# Designing a minibinder for a bacterial RNA-binding protein

The target was a bacterial RNA-binding protein.

Target sequence: MADAGHGLTHGPALRIDKFLWFTRLAKSRSIAQKVAEDGHIRVNGRRIERSHTPVRPGDLITFPHPGGVRVVRVIQLPGRRGPASEAQCCYEELKLGH

Starting binder: HITAGDLMRMLRIAKRRLERAVDKDDKKEITKAIDEIEIIVDMMQYGPDGNTPIPMSPKQQRLAAQLQAVLDKYFDGADPKDVAKDLLAVMDAN

All structures and shifts in binding were predicted by computation, and none was confirmed by measurement.

## Trial 1

With phenylalanine in place of the binder's Asn51, predicted binding came out about equal to that of the start, which remained the running best. This loop residue had hydrogen-bonded to target Ala84 and Ser85. The ring packed against both and against target Gln88, perhaps offsetting the lost bonds.

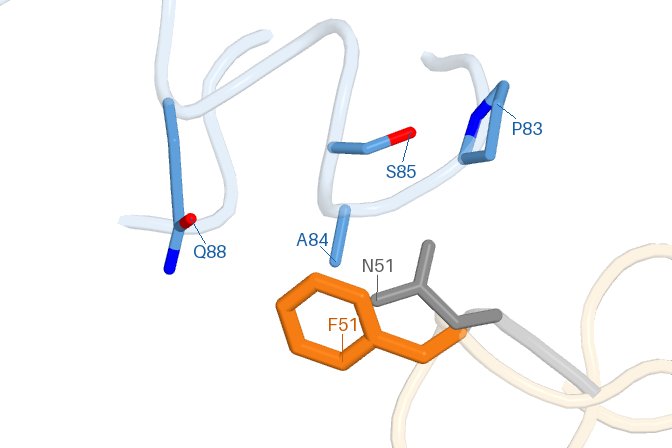
Phenylalanine (orange) in place of Asn51 (gray), with target Ala84, Ser85 and Gln88 (blue). Here and below, any dashes link polar atoms that lie close in one sampled model; the text goes by what most predictions agree on, which may be fewer bonds.

## Trial 2

The predicted effect of tyrosine in place of Glu38, aspartate in place of Gly50 and asparagine in place of Phe75 was much weaker binding. No reliable complex emerged. Glu38 had formed a salt bridge with target Arg29, Gly50 had hydrogen-bonded to target Ala84, and Phe75 had packed against target Trp21 and its neighbours. Disturbing any of these could have been responsible.

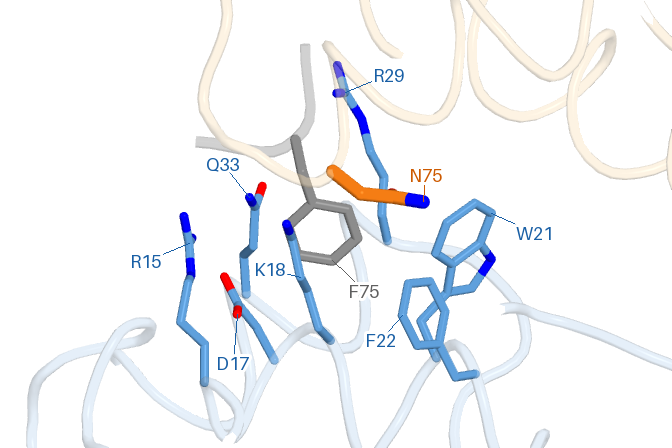
Asparagine in place of Phe75, overlaid on the earlier pose near target Trp21 and Arg29.

## Trial 3

Against the running best, the variant with phenylalanine in place of Tyr46, aspartate in place of Gln68 and tyrosine in place of Phe75 was predicted to bind far more tightly. All three changes were carried forward.

In helix 3, Gln68 had only grazed target Trp21, whereas Asp68 formed a salt bridge with target Arg29. In helix 2, Phe46 lost tyrosine's hydrogen bond to target Arg81 but added packing against target Arg24. The backbone hydrogen bond from position 75 moved from target Gln33 to Arg15. The new charge pair plausibly helped, but its contribution was not isolated.

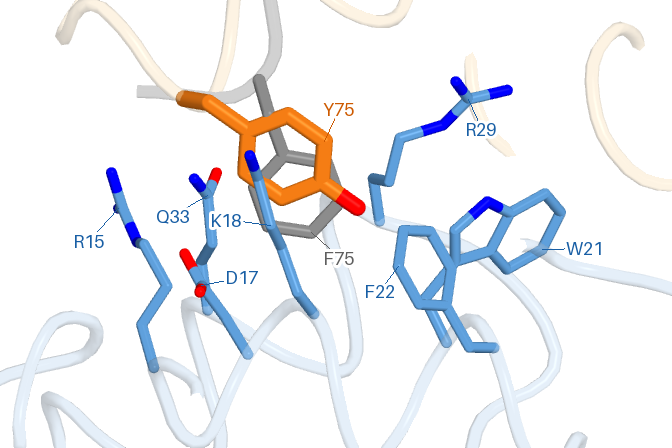
Tyrosine in place of Phe75, with target Arg15, Asp17, Lys18 and Arg29.

## Trial 4

After receiving glutamine in place of Glu38, aspartate in place of Ile39 and phenylalanine in place of Asp42, the binder was expected to bind far more loosely. It had no convincing bound position. Helix 2 had given up the acids that paired with target Arg29, Arg24 and Arg81, and a new acid near target Lys27 apparently could not compensate.

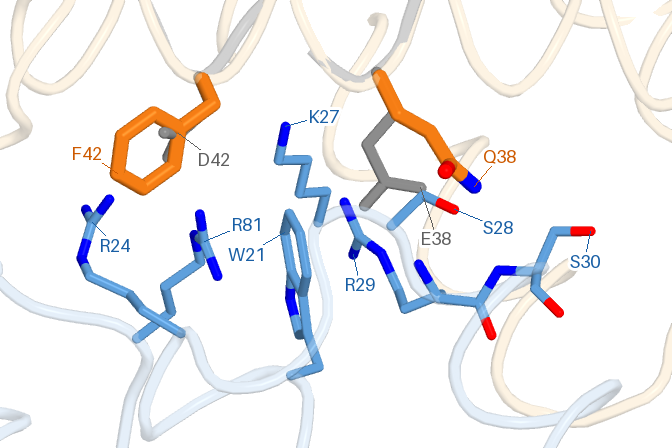
Glutamine in place of Glu38 and phenylalanine in place of Asp42, overlaid near target Arg24, Arg29 and Arg81.

## Trial 5

According to the prediction, tyrosine in place of Phe46 made the binder much worse at holding the target. Phe46 had rested against target Arg24, Gly82 and Pro83, and adding a hydroxyl left no dependable complex. The contacts did not explain this, since the starting design had accommodated tyrosine here.

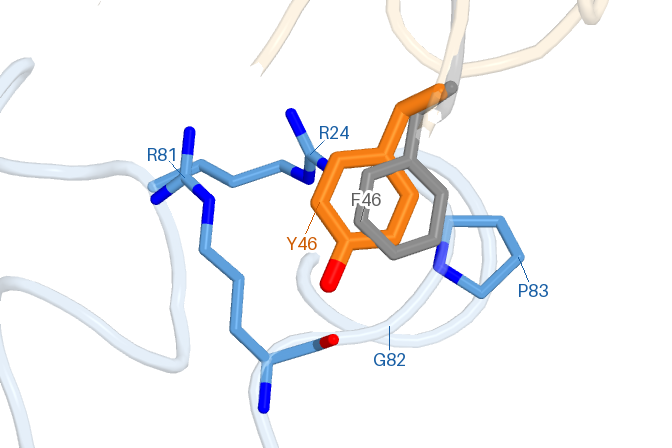
Tyrosine in place of Phe46, overlaid near target Arg24, Gly82 and Pro83.

## Trial 6

With aspartate in place of Glu38, tyrosine in place of Phe46 and isoleucine in place of Tyr74, predicted binding came out stronger, and this variant became the running best.

The shorter Asp38 kept the salt bridge and hydrogen bond to target Arg29. Tyr46 regained its hydrogen bond to the backbone of target Arg81. In helix 3, Ile74 packed against target Arg29 instead of Ser30. The tyrosine that had hurt on its own was now tolerated, suggesting that its value depended on the rest of the interface.

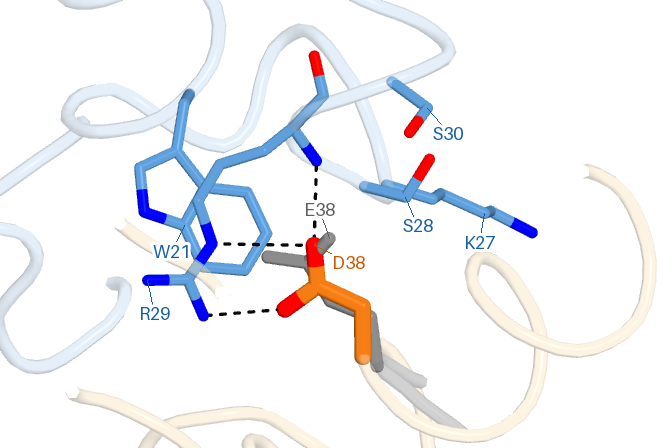
Aspartate in place of Glu38, with target Trp21, Ser28 and Arg29.

## Trial 7

The predicted effect of lysine in place of Ile39 was much weaker binding, with no settled arrangement. Ile39 had packed against target Lys27, so the change probably replaced a nonpolar contact with repulsion between positive charges.

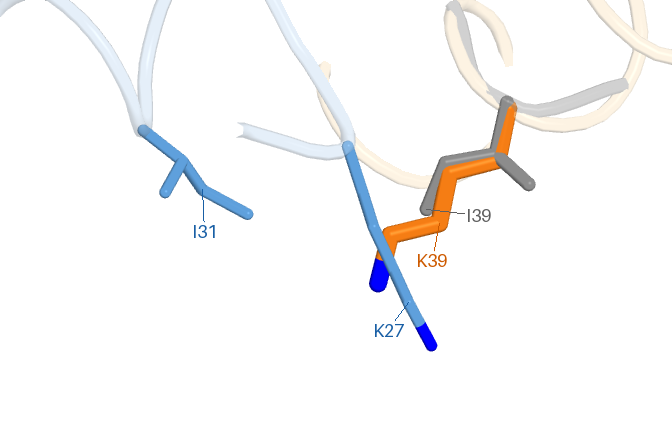
Lysine in place of Ile39, overlaid near target Lys27 and Ile31.

## Trial 8

Compared with the running best, the variant with leucine in place of Asp35, tryptophan in place of Tyr46 and asparagine in place of Asp68 was computed to bind far more weakly. Its placement was uncertain. Leucine could not reproduce Asp35's hydrogen bonds to target Ser28 and Ser30, asparagine lacked the charge to pair with target Arg29, and tryptophan may have been too bulky.

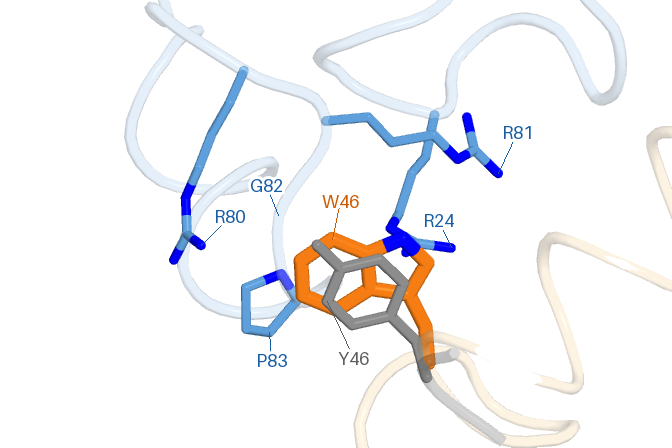
Tryptophan in place of Tyr46, overlaid near target Arg81, Gly82 and Pro83.

## Trial 9

After glutamate was put in place of Asp42, the binder was expected to bind much more loosely. The longer acid kept the salt bridges to target Arg24 and Arg81 and reached target Trp21, but binder Ile39 lost its packing against target Lys27. These modest differences did not fully explain the drop, though side-chain length seemed to matter even with charge preserved.

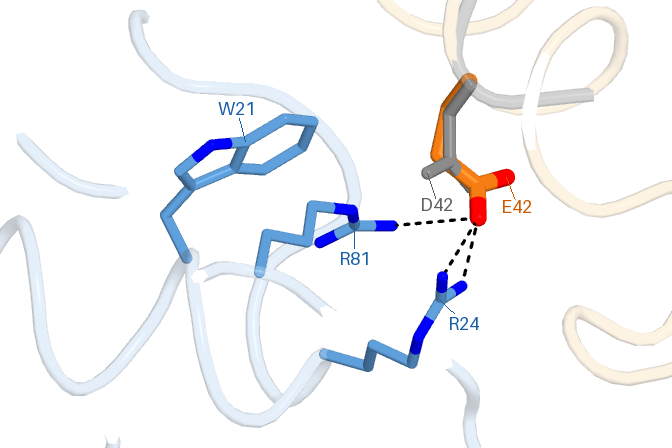
Glutamate in place of Asp42, with target Trp21, Arg24 and Arg81.

## Trial 10

According to the prediction, methionine in place of Tyr46, valine in place of Gly50 and glutamate in place of Asp72 greatly weakened the binder's hold. No trustworthy complex resulted. Methionine lacked the ring and hydroxyl, valine may have strained the loop that bonded to target Ala84, and glutamate may have misaligned the salt bridge to target Arg29.

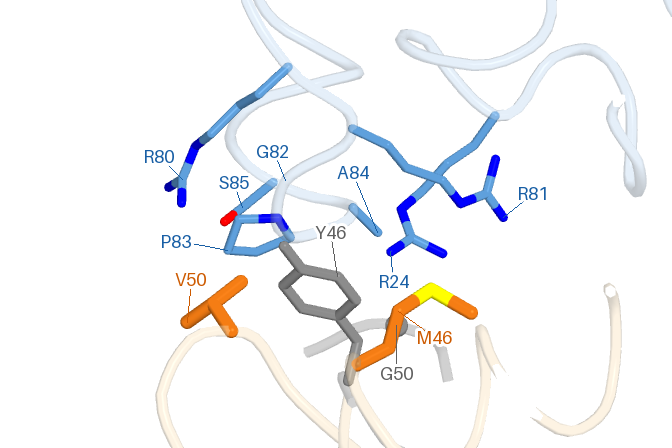
Methionine in place of Tyr46 and valine in place of Gly50, overlaid near target Arg81, Pro83 and Ala84.

## Trial 11

With threonine in place of Tyr46, predicted binding came out weaker than for the running best. Threonine hydrogen-bonded to target Arg24 but lost the packing against target Arg24, Gly82 and Pro83 and the bond to Arg81. It was probably too short to cover this surface.

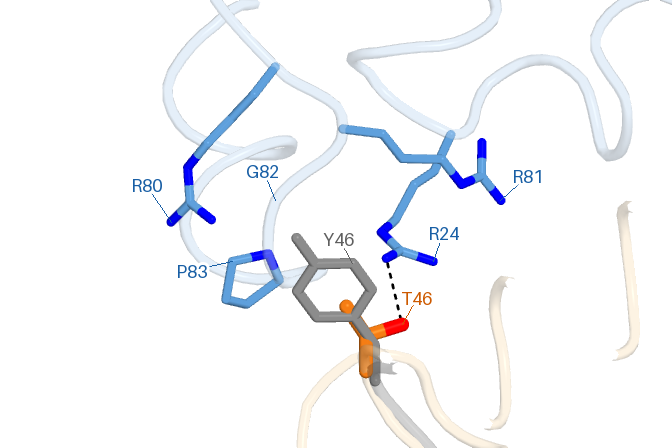
Threonine in place of Tyr46, with target Arg24, Arg81 and Pro83.

## Trial 12

The predicted effect of proline in place of Asp42, tyrosine in place of Leu71 and glutamate in place of Asp72 was far weaker binding, without a credible bound structure. Proline removed the acid serving target Arg24 and Arg81 and may have distorted helix 2. The other changes altered residues that had held target Arg29.

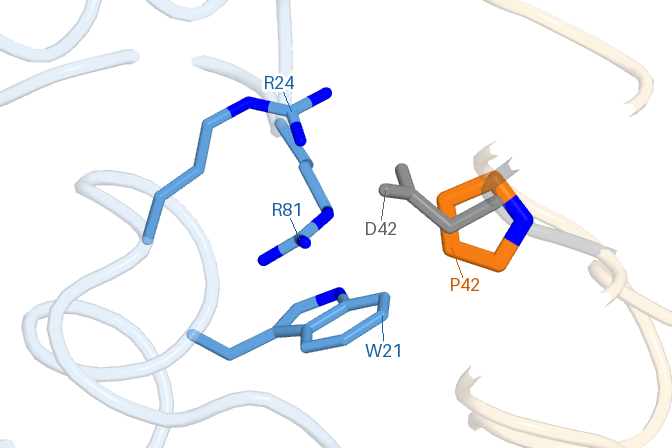
Proline in place of Asp42, overlaid near target Arg24 and Arg81.

## Trial 13

Against the running best, the variant with threonine in place of Asp38, proline in place of Asp72 and leucine in place of Ile74 was modelled as binding much more weakly. It could not be placed reliably. All three original residues had contacted target Arg29, so lost negative charge was a plausible cause, as was proline within helix 3.

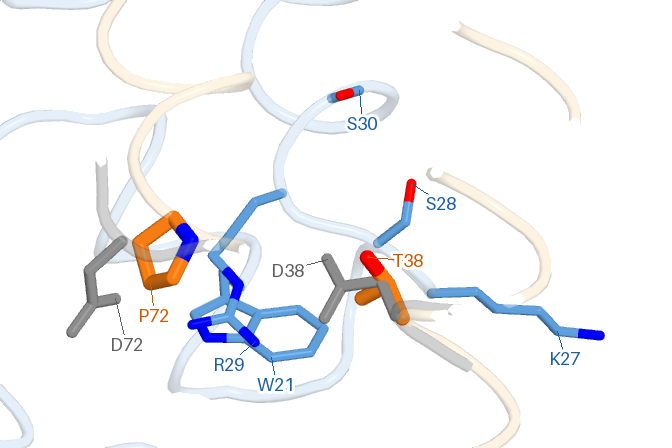
Threonine in place of Asp38 and proline in place of Asp72, overlaid near target Arg29.

## Trial 14

After phenylalanine was put in place of Leu71, the binder was expected to bind far more loosely, and its position was unresolved. Leu71 had lain against target Arg29, where the surrounding binder residues may have left no room for a rigid ring.

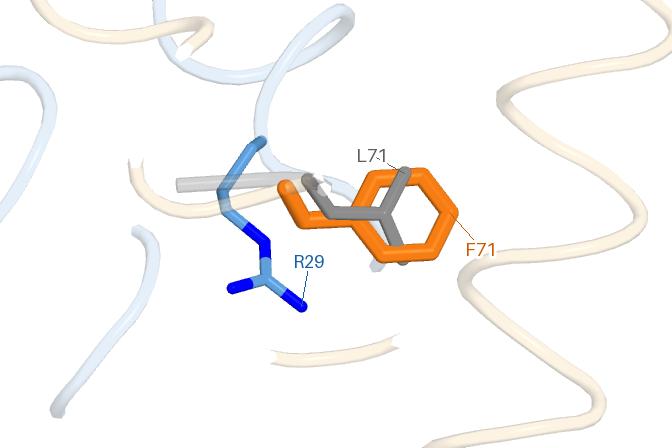
Phenylalanine in place of Leu71, overlaid near target Arg29.

## Trial 15

According to the prediction, serine in place of Asp35, asparagine in place of Asp49 and tryptophan in place of Ile74 made the binder much worse at holding the target. No clear complex emerged. Asp49 had only brushed target Ala84, but removing two acids may have reduced attraction to this basic surface. Tryptophan may also have crowded target Arg29.

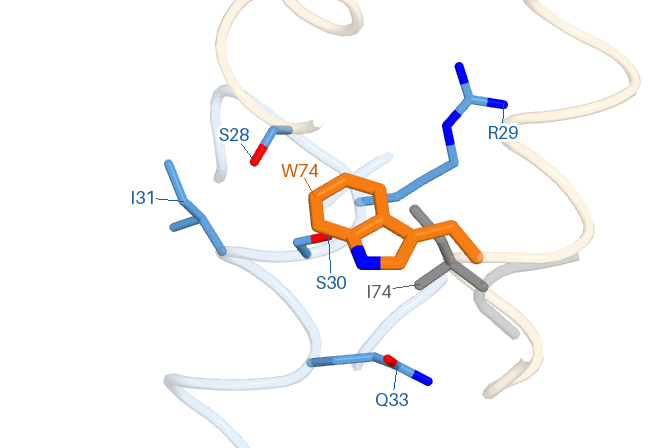
Tryptophan in place of Ile74, overlaid near target Arg29 and Gln33.

## Trial 16

With phenylalanine in place of Tyr75, predicted binding came out stronger, and the change was kept. The ring lost its hydrogen bond to target Trp21 but still packed against target Asp17, Lys18, Trp21 and Arg29, and now Gln33 too. Binder Asp38 gained packing against target Arg29, while binder Ile74 lost its packing against target Gln33. The ring perhaps sat better without the hydroxyl.

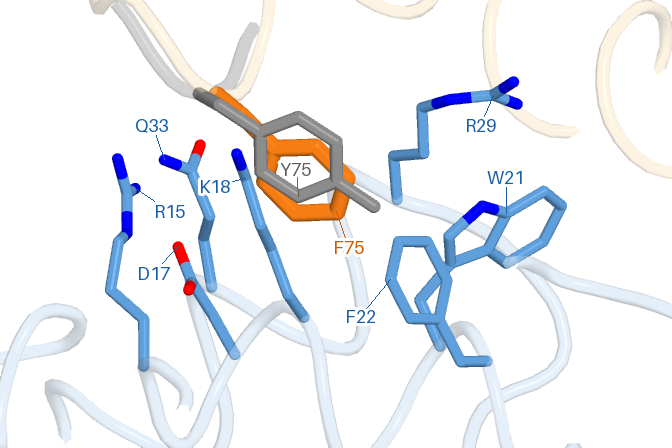
Phenylalanine in place of Tyr75, with target Lys18, Trp21, Arg29 and Gln33.

## Trial 17

The predicted effect of asparagine in place of Tyr46, alanine in place of Asn51 and glutamine in place of Phe75 was much weaker binding. Asn46 scarcely reached the target loop around Gly82, and Ala51 made no lasting contact. Gln75 gained a hydrogen bond to the backbone of target Asp17 but lost packing against target Trp21 and Gln33. Together, the losses probably outweighed that bond.

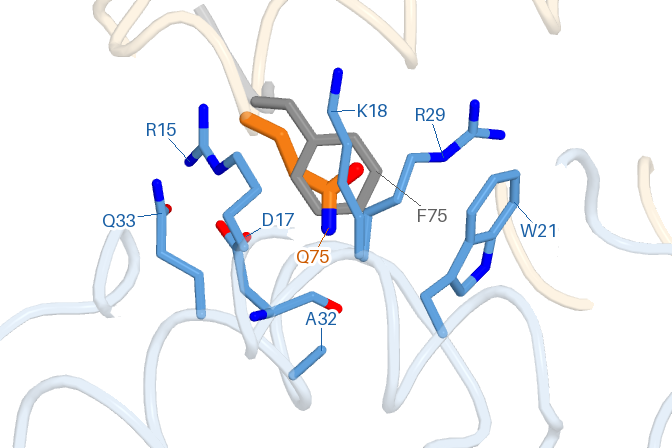
Glutamine in place of Phe75, with target Asp17, Trp21 and Gln33.

## Trial 18

Compared with the running best, the variant with phenylalanine in place of Tyr46, histidine in place of Asn51 and glutamate in place of Phe75 was predicted to bind far more weakly. It had no well-defined placement. Glutamate removed the ring and may have repelled target Asp17, while the other changes put hydrogen bonds to target Arg81, Ala84 and Ser85 at risk.

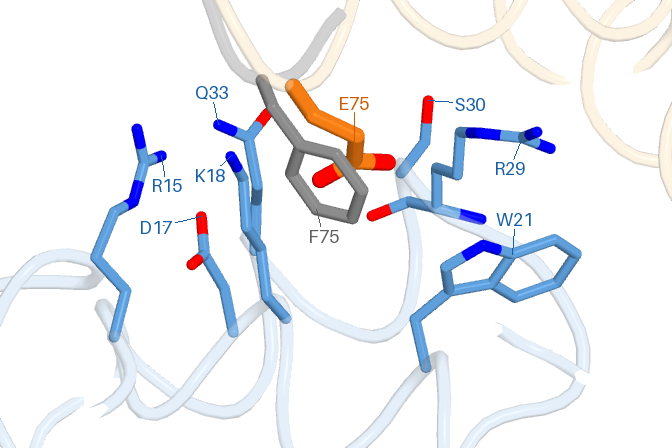
Glutamate in place of Phe75, overlaid near target Asp17, Lys18 and Trp21.

## What the target wanted from a binder

The overall best design came from trial 16 and was predicted to bind far better than the start. It carried aspartate in place of Glu38, aspartate in place of Gln68 and isoleucine in place of Tyr74.

Final binder: HITAGDLMRMLRIAKRRLERAVDKDDKKEITKAIDEIDIIVDMMQYGPDGNTPIPMSPKQQRLAAQLDAVLDKIFDGADPKDVAKDLLAVMDAN

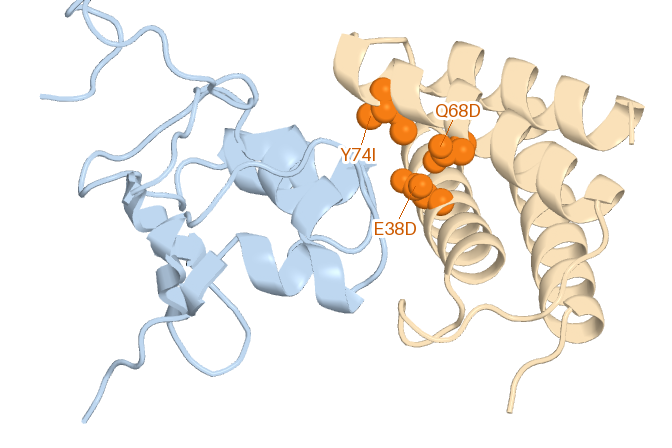
The final complex, with the target pale blue, the binder pale orange and side chains that differ from the start as orange spheres.

The predictions favored acids fitted closely to the target's arginines. Binder Asp38, Asp68 and Asp72 paired with target Arg29, while the aliphatic Leu71 and Ile74 packed against it. Binder Asp42 bridged target Arg24 and Arg81, where the short acid was strongly preferred to glutamate.

They also favored phenylalanine at binder position 75, a nonpolar isoleucine at 39 and a ring at 46, where the choice between tyrosine and phenylalanine appeared to depend on context. Binder Asp35, Gly50 and Asn51 supplied hydrogen bonds, although position 51 also tolerated phenylalanine in the starting design.

Single changes argued against positive charge at 39, extra length at 42, a small side chain at 46 and a ring at 71. Combined changes suggested, less directly, avoiding the loss of interface acids, prolines within the helices and polar, nonaromatic residues at 75.